This site on Pas23 poses a problem of mixed chemistry. It is mostly helical, and its tryptophans and small nonpolar side chains lie among acids and bases. A binder has to cover the greasy parts without leaving a buried charge unpaired.

The target sequence is: MPLGTPVDPAFVLGTREHAERLTEGRHAGVQAALQWLAFSHLPEDLQRFSRPFYQTAAELLIEITVDSPELTTALNSLVEAKDWAVRAGIRAKHGRPGPVARPATVVNPPLFEEPGQ

The starting binder, a nanobody, is: QVQLQESGGGLVQAGGSLRLSCAAAGRNLEILRAGWFRQAPGKEREFVGTMSFLSGSTYYADSVKGRFIISRDNAKNTVYLQMNSLKPEDTAVYYCAAHIRDLDTGTAGMYWGQGTQVTVSS

Predicted complex (target, then binder):
Amino acid sequence: MPLGTPVDPAFVLGTREHAERLTEGRHAGVQAALQWLAFSHLPEDLQRFSRPFYQTAAELLIEITVDSPELTTALNSLVEAKDWAVRAGIRAKHGRPGPVARPATVVNPPLFEEPGQ
Amino acid sequence: QVQLQESGGGLVQAGGSLRLSCAAAGRNLEILRAGWFRQAPGKEREFVGTMSFLSGSTYYADSVKGRFIISRDNAKNTVYLQMNSLKPEDTAVYYCAAHIRDLDTGTAGMYWGQGTQVTVSS
């Protein structure tokens, strides 16, 4: 069989293939959580916000080989944190402080969230 | 308690389309992320695609990319899988899964549907 690539995706952290390999035979909730932590599909500059969460989950799964509701809860908490971190990263890249800027006024609006989306 | 109810499965000819629905039943819920998995007979459950409701990102398995689309209707607490250009190899039981926060308690959990059969024939 010819060697066409230097790296098998199943051994590249953050890919679907890596998540699939690492969770083979595990509970469906564990499999879903790691698939949802995968980040190789994100733009490269956003992958930085997701990578730590995937790394943490992968390390936990190597050390904790018995599935449980507590493990699934921990993994799902990492999924939520990753999604918030990506959202925060997108906000920082686009420079969106608080409410939508008012075009007729040059005022420094609050940098914090305001009610009323 | 929160329940996911799937519908829309069935028999379809190759090249056809189906739309699966996954409705979250319960009060005062916020879907954080939803996704679809499938399992063919004798095979492991396979990831199909997911959508983050927090970041807006979507992610699909290579085998379905460009053919399947996840969408949502927040008013109905419903997540959809539009399946186009169906192939016999898409035949499987399709499961939805969602990470849902209960806004009354502030807690979140993972929920699964019971699965719906999709059969694609030539």

Numbering runs sequentially along each chain, with no antibody scheme. Every structure and binding change here is a model's prediction, not a laboratory observation. Each variant is built on the baseline, the best design so far, and swaps are always in the binder.

## L32V/S55Y

Q: Is L32V/S55Y predicted to be a stronger or weaker binder than the baseline?

A: Much weaker. In the starting design, CDR1's L32 rests against target E80, and CDR2's S55 against target V86. The variant shortens one and enlarges the other, and yields no reliable complex, so we cannot tell which swap is responsible.

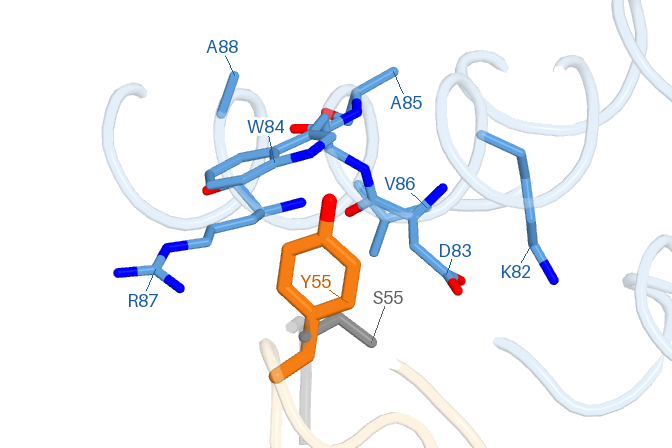
S55Y overlaid on the earlier pose near target D83, V86 and R87, with the old side chain gray, the new one orange and the target blue. These views use one predicted model apiece and draw its polar contacts as dashes; the text follows the consensus of the predictions, so the two can differ.

## A108L

Q: Does A108L represent an improvement in predicted binding?

A: Yes, and it becomes the baseline. In CDR3, alanine only grazes target E80, whereas leucine settles against target N76. Binder H99 also gains a hydrogen bond to N76 and contact with target W36 and V79, while binder E44 no longer sits near the like-charged target E24. The longer side chain probably helps seat the loop.

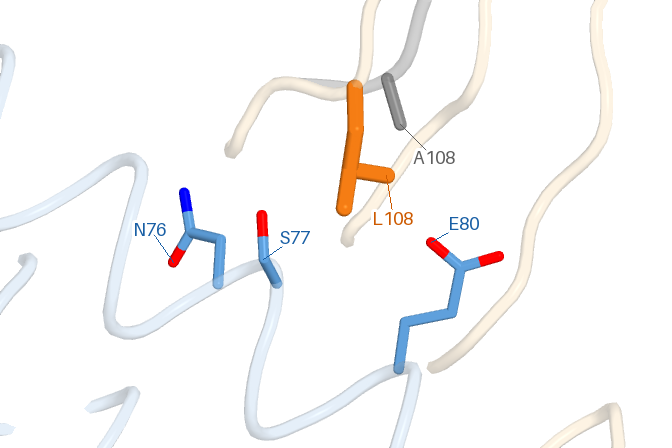
A108L beside target N76, S77 and E80.

## L54I/H99L

Q: Would skipping L54I/H99L mean missing a better binder?

A: Yes, it is predicted to bind better, and both swaps carry forward. In CDR2, isoleucine keeps leucine's contacts with target D83 and W84 and the backbone hydrogen bond to R87, and adds packing against R87. In CDR3, L99 stays against target N76 and V79 but gives up histidine's hydrogen bond and its contact with W36.

Elsewhere, binder M110 reaches target A33, and binder Y59 loses target A38 and its bond to the R16 backbone. Better nonpolar fit may outweigh the lost bonds, though neither swap can claim the credit alone.

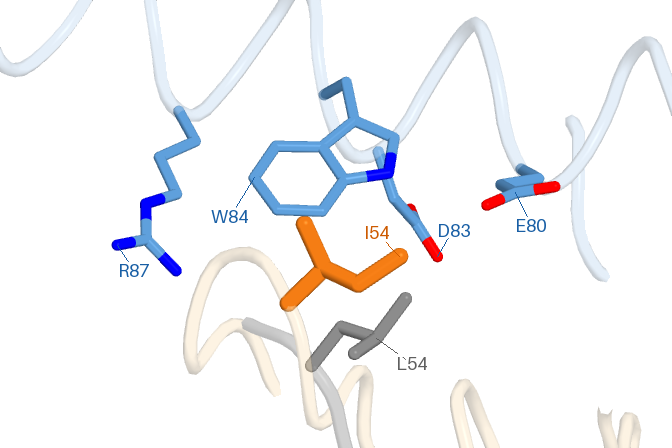
L54I among target D83, W84 and R87.

## R33K

Q: Suppose someone swapped in R33K. Would that be a predicted upgrade?

A: No, a downgrade. CDR1's R33 lies against target W36 and forms a salt bridge with D83, despite the positive K82 nearby. Lysine keeps all this and adds target V79, but the pose shifts. The contacts alone don't explain the loss; arginine's flat, broad tip may simply fit better.

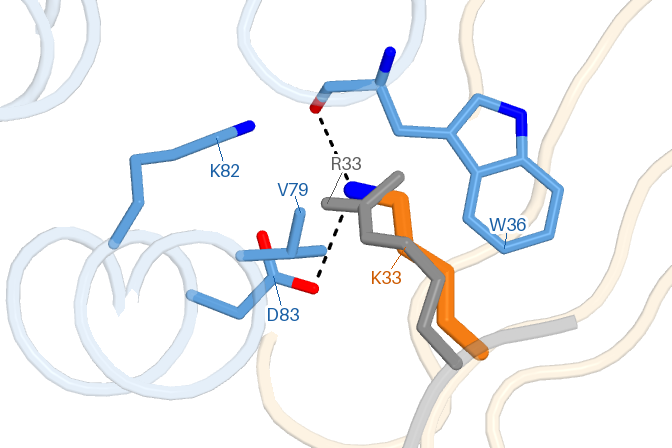
R33K with target W36, V79, K82 and D83.

## A97M

Q: How does A97M change predicted affinity?

A: It probably lowers it. A97, at the base of CDR3, touches target W36. Methionine reaches target A32 as well, but the binder shifts: its F37 loses both A32 and W36, and its T50 stops packing against W36. The extra bulk seems to displace useful neighbours.

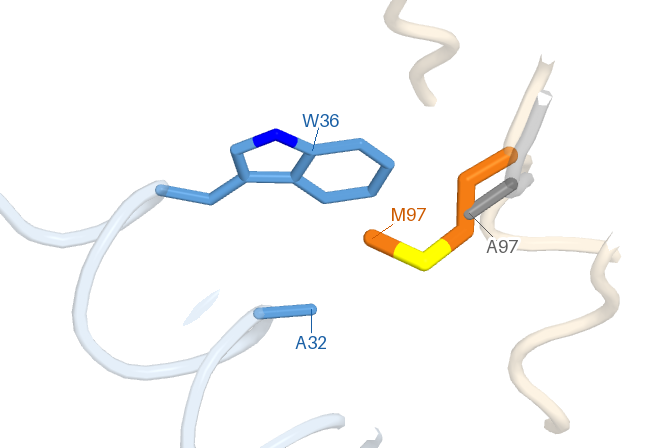
A97M next to target A32 and W36.

## S55T/R101A

Q: What does S55T/R101A do to binding?

A: It weakens it, in the model. Threonine extends serine's contact with target V86 to D83 and R87, while alanine removes CDR3's salt bridge to target E80. Binder L99 and L108 now lean on that glutamate, but cannot pair its charge. The lost bridge is a plausible cause, though this pair doesn't isolate it.

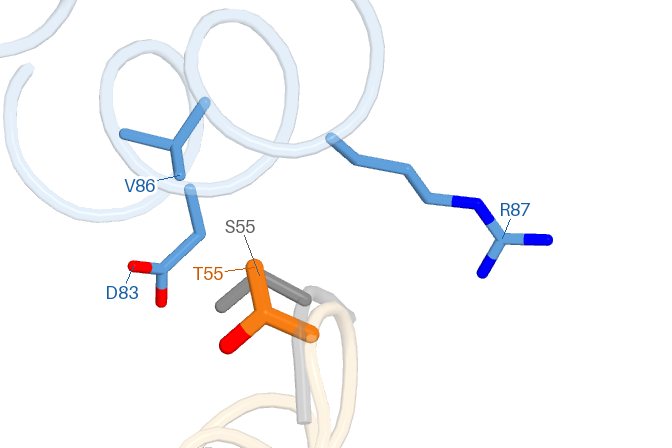
S55T beside target D83, V86 and R87.

## R33Q/L99Y

Q: Is R33Q/L99Y expected to bind more strongly or more weakly than the baseline?

A: Far more weakly, with no trustworthy pose. Glutamine lacks the charge that R33 offers target D83, and tyrosine is much larger than the leucine lying against target N76 and V79. Either could be the trouble.

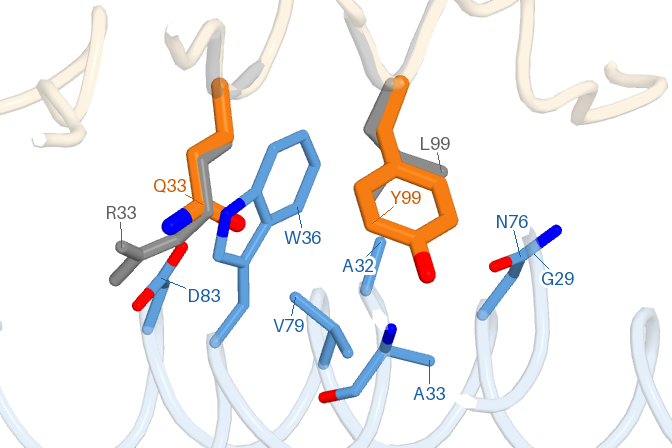
R33Q/L99Y overlaid on the earlier pose, with target W36, N76, V79 and D83.

## G35I

Q: Does G35I improve predicted binding?

A: No, it is a large regression, and the model finds no convincing complex. Binder G35, in CDR1, only brushes target W36. Glycine's lack of a side chain may leave room that the tryptophan needs and a branched isoleucine would take away.

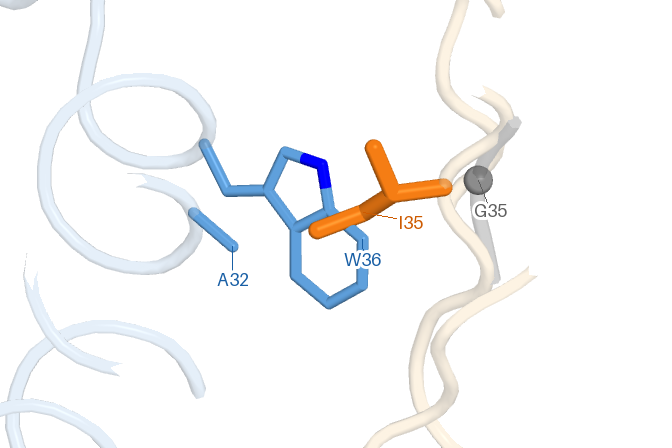
G35I overlaid on the earlier pose near target A32 and W36.

## Y59R

Q: Would we miss a better binder by passing over Y59R?

A: No, it is predicted to bind about the same, so tyrosine stays. In CDR2, Y59 lies against target R16 and H41. Arginine keeps H41 and trades R16 for hydrogen bonds to the side chain and backbone of target Q35, apparently an even exchange.

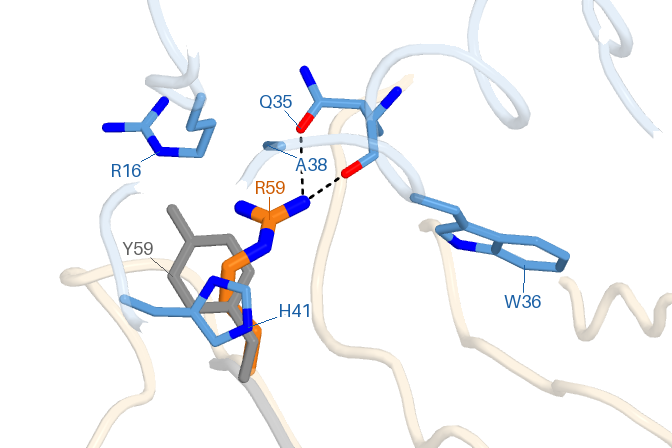
Y59R among target R16, Q35 and H41.

## S55Y

Q: Suppose S55Y goes in by itself. Is that an upgrade?

A: Yes, a predicted upgrade, and the new baseline. Serine touches only target V86; tyrosine spreads across L42, D83, V86, R87 and I90, and binder L99 picks up target E80. The ring likely helps by covering nonpolar surface that serine cannot reach. This casts suspicion on L32V in the first variant, although the baseline has changed since then.

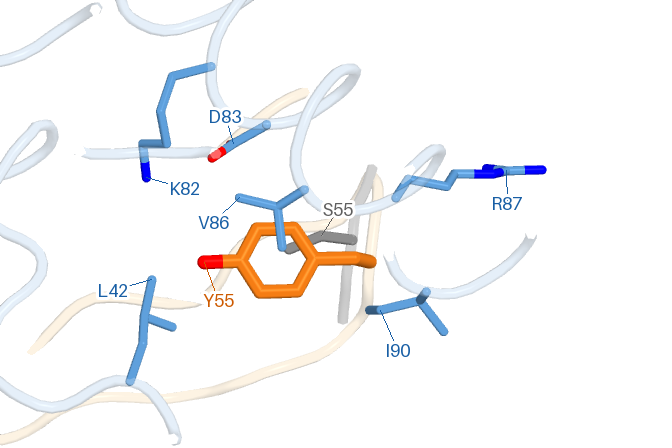
S55Y with target L42, D83, V86, R87 and I90.

## R101A

Q: How does R101A alone change affinity?

A: It is expected to lower it. The salt bridge to target E80 disappears, and alanine merely skims target R102. New contacts from binder E30 to target R102 and binder L108 to E80 do not compensate, suggesting that the charge pair matters.

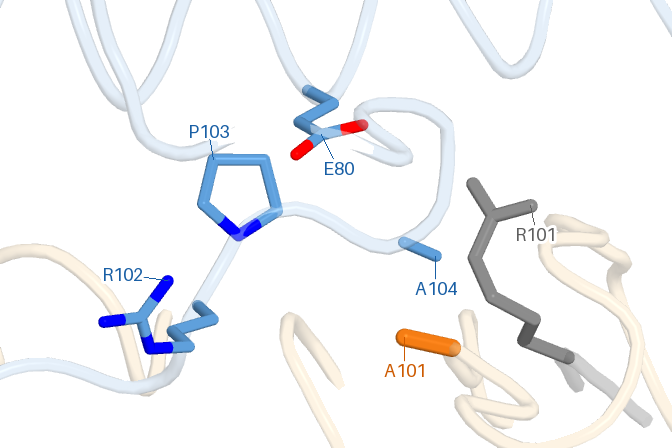
R101A with target E80 and R102.

## R101N

Q: What does R101N do to predicted binding?

A: It weakens it. Asparagine is polar but short and neutral, and has no lasting contact with the target where arginine bridged to E80. Polarity alone does not appear sufficient.

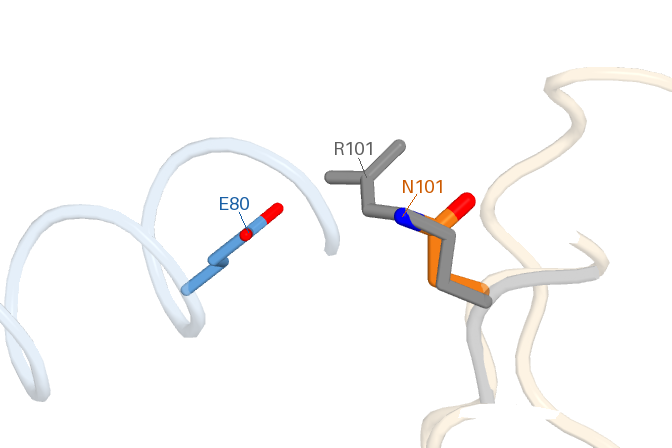
R101N near target E80.

## G35L/Y55W

Q: Is G35L/Y55W a stronger or weaker binder in the model?

A: Much weaker, with no dependable pose. Leucine adds bulk beside target W36, and tryptophan replaces the tyrosine covering target L42, V86 and I90. Given the G35I result, crowding at binder position 35 could be enough, leaving tryptophan's own effect unknown.

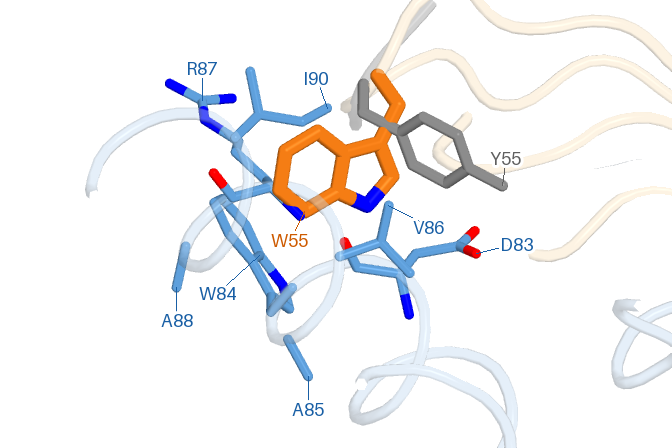
Y55W overlaid on the earlier pose near target D83, V86, R87 and I90.

## R101Y

Q: Does R101Y represent a predicted improvement?

A: No, a regression. Tyrosine loses the bridge to target E80 and finds no stable partner, while binder Y55 slips off target I90. Small, polar and aromatic replacements all fall short, pointing to arginine's combination of charge and reach.

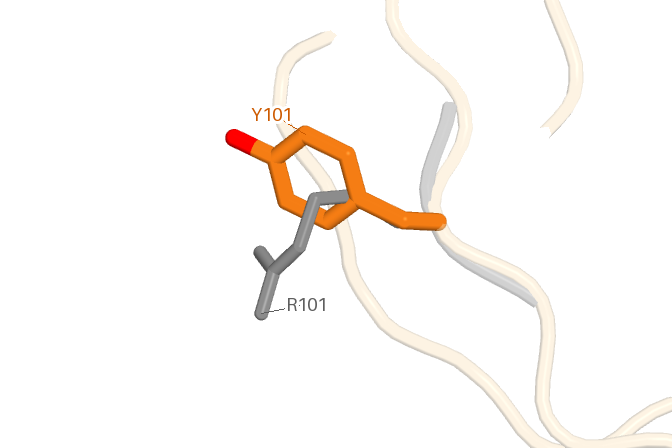
R101Y, with the old binder overlaid on the new pose and no target residue near enough to draw.

## I54F/Y59I

Q: Would leaving out I54F/Y59I cost us a better binder?

A: No, predicted binding declines sharply. Phenylalanine keeps target D83 and W84 but loses both the packing and the backbone hydrogen bond with R87. I59 keeps target H41 and exchanges R16 for L42.

Binder S52 and Y55 also let go of target D83, and binder L108 replaces L99 against target E80. CDR2 seems to be unseated, though the blame cannot be divided between the swaps.

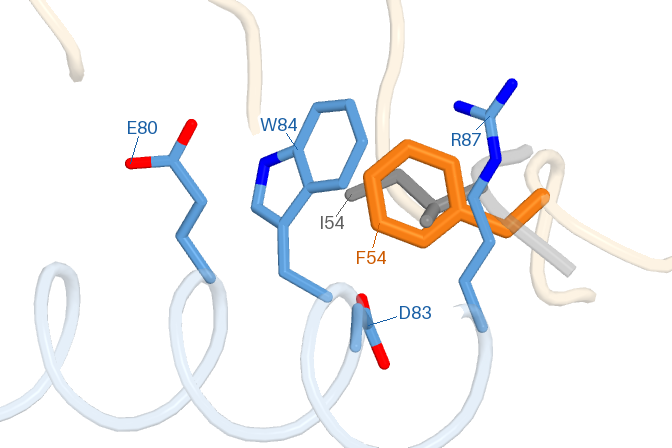
I54F among target D83, W84 and R87.

## S52N/M110G

Q: Suppose someone made S52N/M110G. Would binding get an upgrade?

A: No, the prediction is a downgrade. In CDR2, asparagine still touches target D83 but lacks serine's hydrogen bond. In CDR3, methionine spans target A32, A33, W36 and N76, while glycine scarcely meets N76. Binder R45 gains target A28, and binder L99 loses target E80. Either the missing bond or the vacated space could account for the decline.

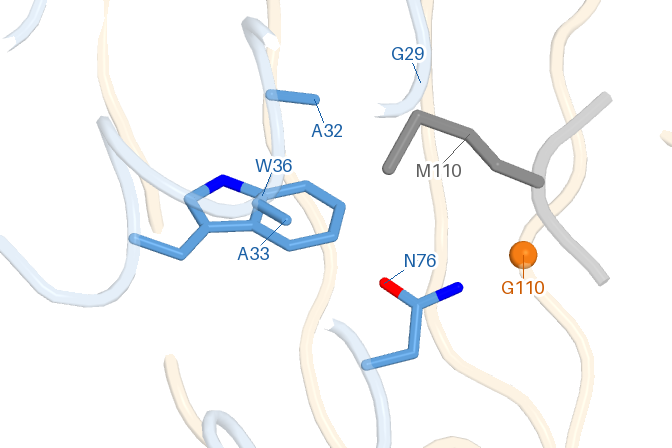
M110G with target A32, A33, W36 and N76.

## R33V

Q: How does R33V change computed affinity?

A: It probably lowers it. Valine keeps target W36 and avoids the repulsion from K82, but forfeits the salt bridge to D83. Binder M110 gains target G29, while binder L99 loses target E80. Since lysine also falls short, this position seems to need arginine's shape as well as its charge.

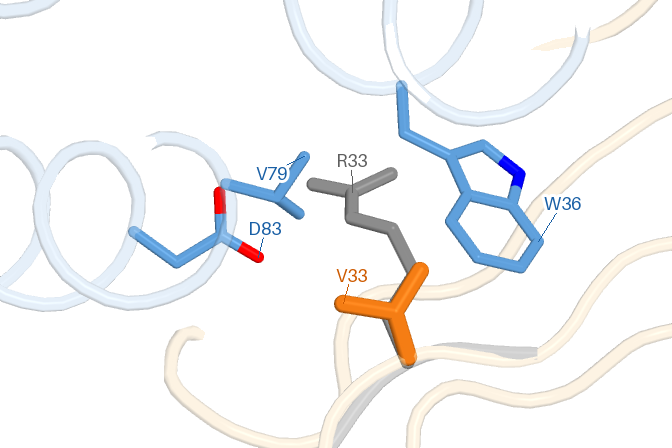
R33V, with the old binder overlaid on the new pose, near target W36, V79 and D83.

## What this target wants

The best design carries L54I/S55Y/H99L/A108L. It is predicted to bind far better than the start, with a confidently modelled interface.

Its sequence is: QVQLQESGGGLVQAGGSLRLSCAAAGRNLEILRAGWFRQAPGKEREFVGTMSFIYGSTYYADSVKGRFIISRDNAKNTVYLQMNSLKPEDTAVYYCAALIRDLDTGTLGMYWGQGTQVTVSS

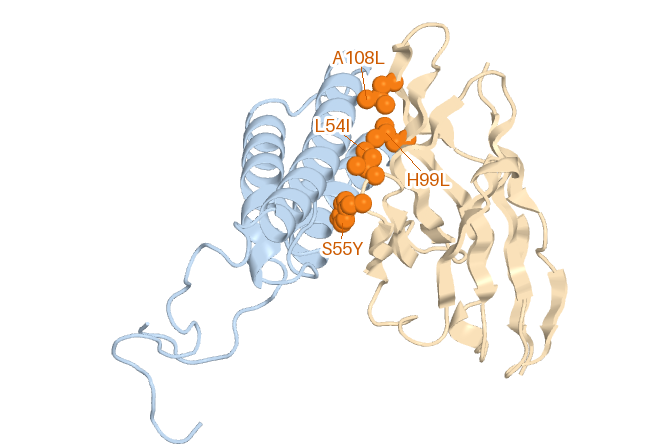
The final complex, with the target pale blue, the binder pale orange and the changed side chains as orange spheres.

The predictions favor a close nonpolar fit around target W36, supplied by binder F37, T50, A97 and M110 together with R33. They favor keeping glycine at binder position 35 and alanine at 97, where added bulk appears to disrupt that fit.

For the target's acids, they favor arginines: binder R33 for D83 and R101 for E80. Binder S52 also hydrogen bonds to D83, though it is never tested alone.

The modelled gains come from leucine at binder position 108 against target N76, tyrosine at 55 over target L42, V86 and I90, and, as a pair, I54 by target W84 and R87 with L99 by target N76 and V79. Binder position 59 accepts tyrosine or arginine. The things to avoid are crowding the target's W36, replacing either salt-bridging arginine, and loosening CDR2's hold on target D83 and R87.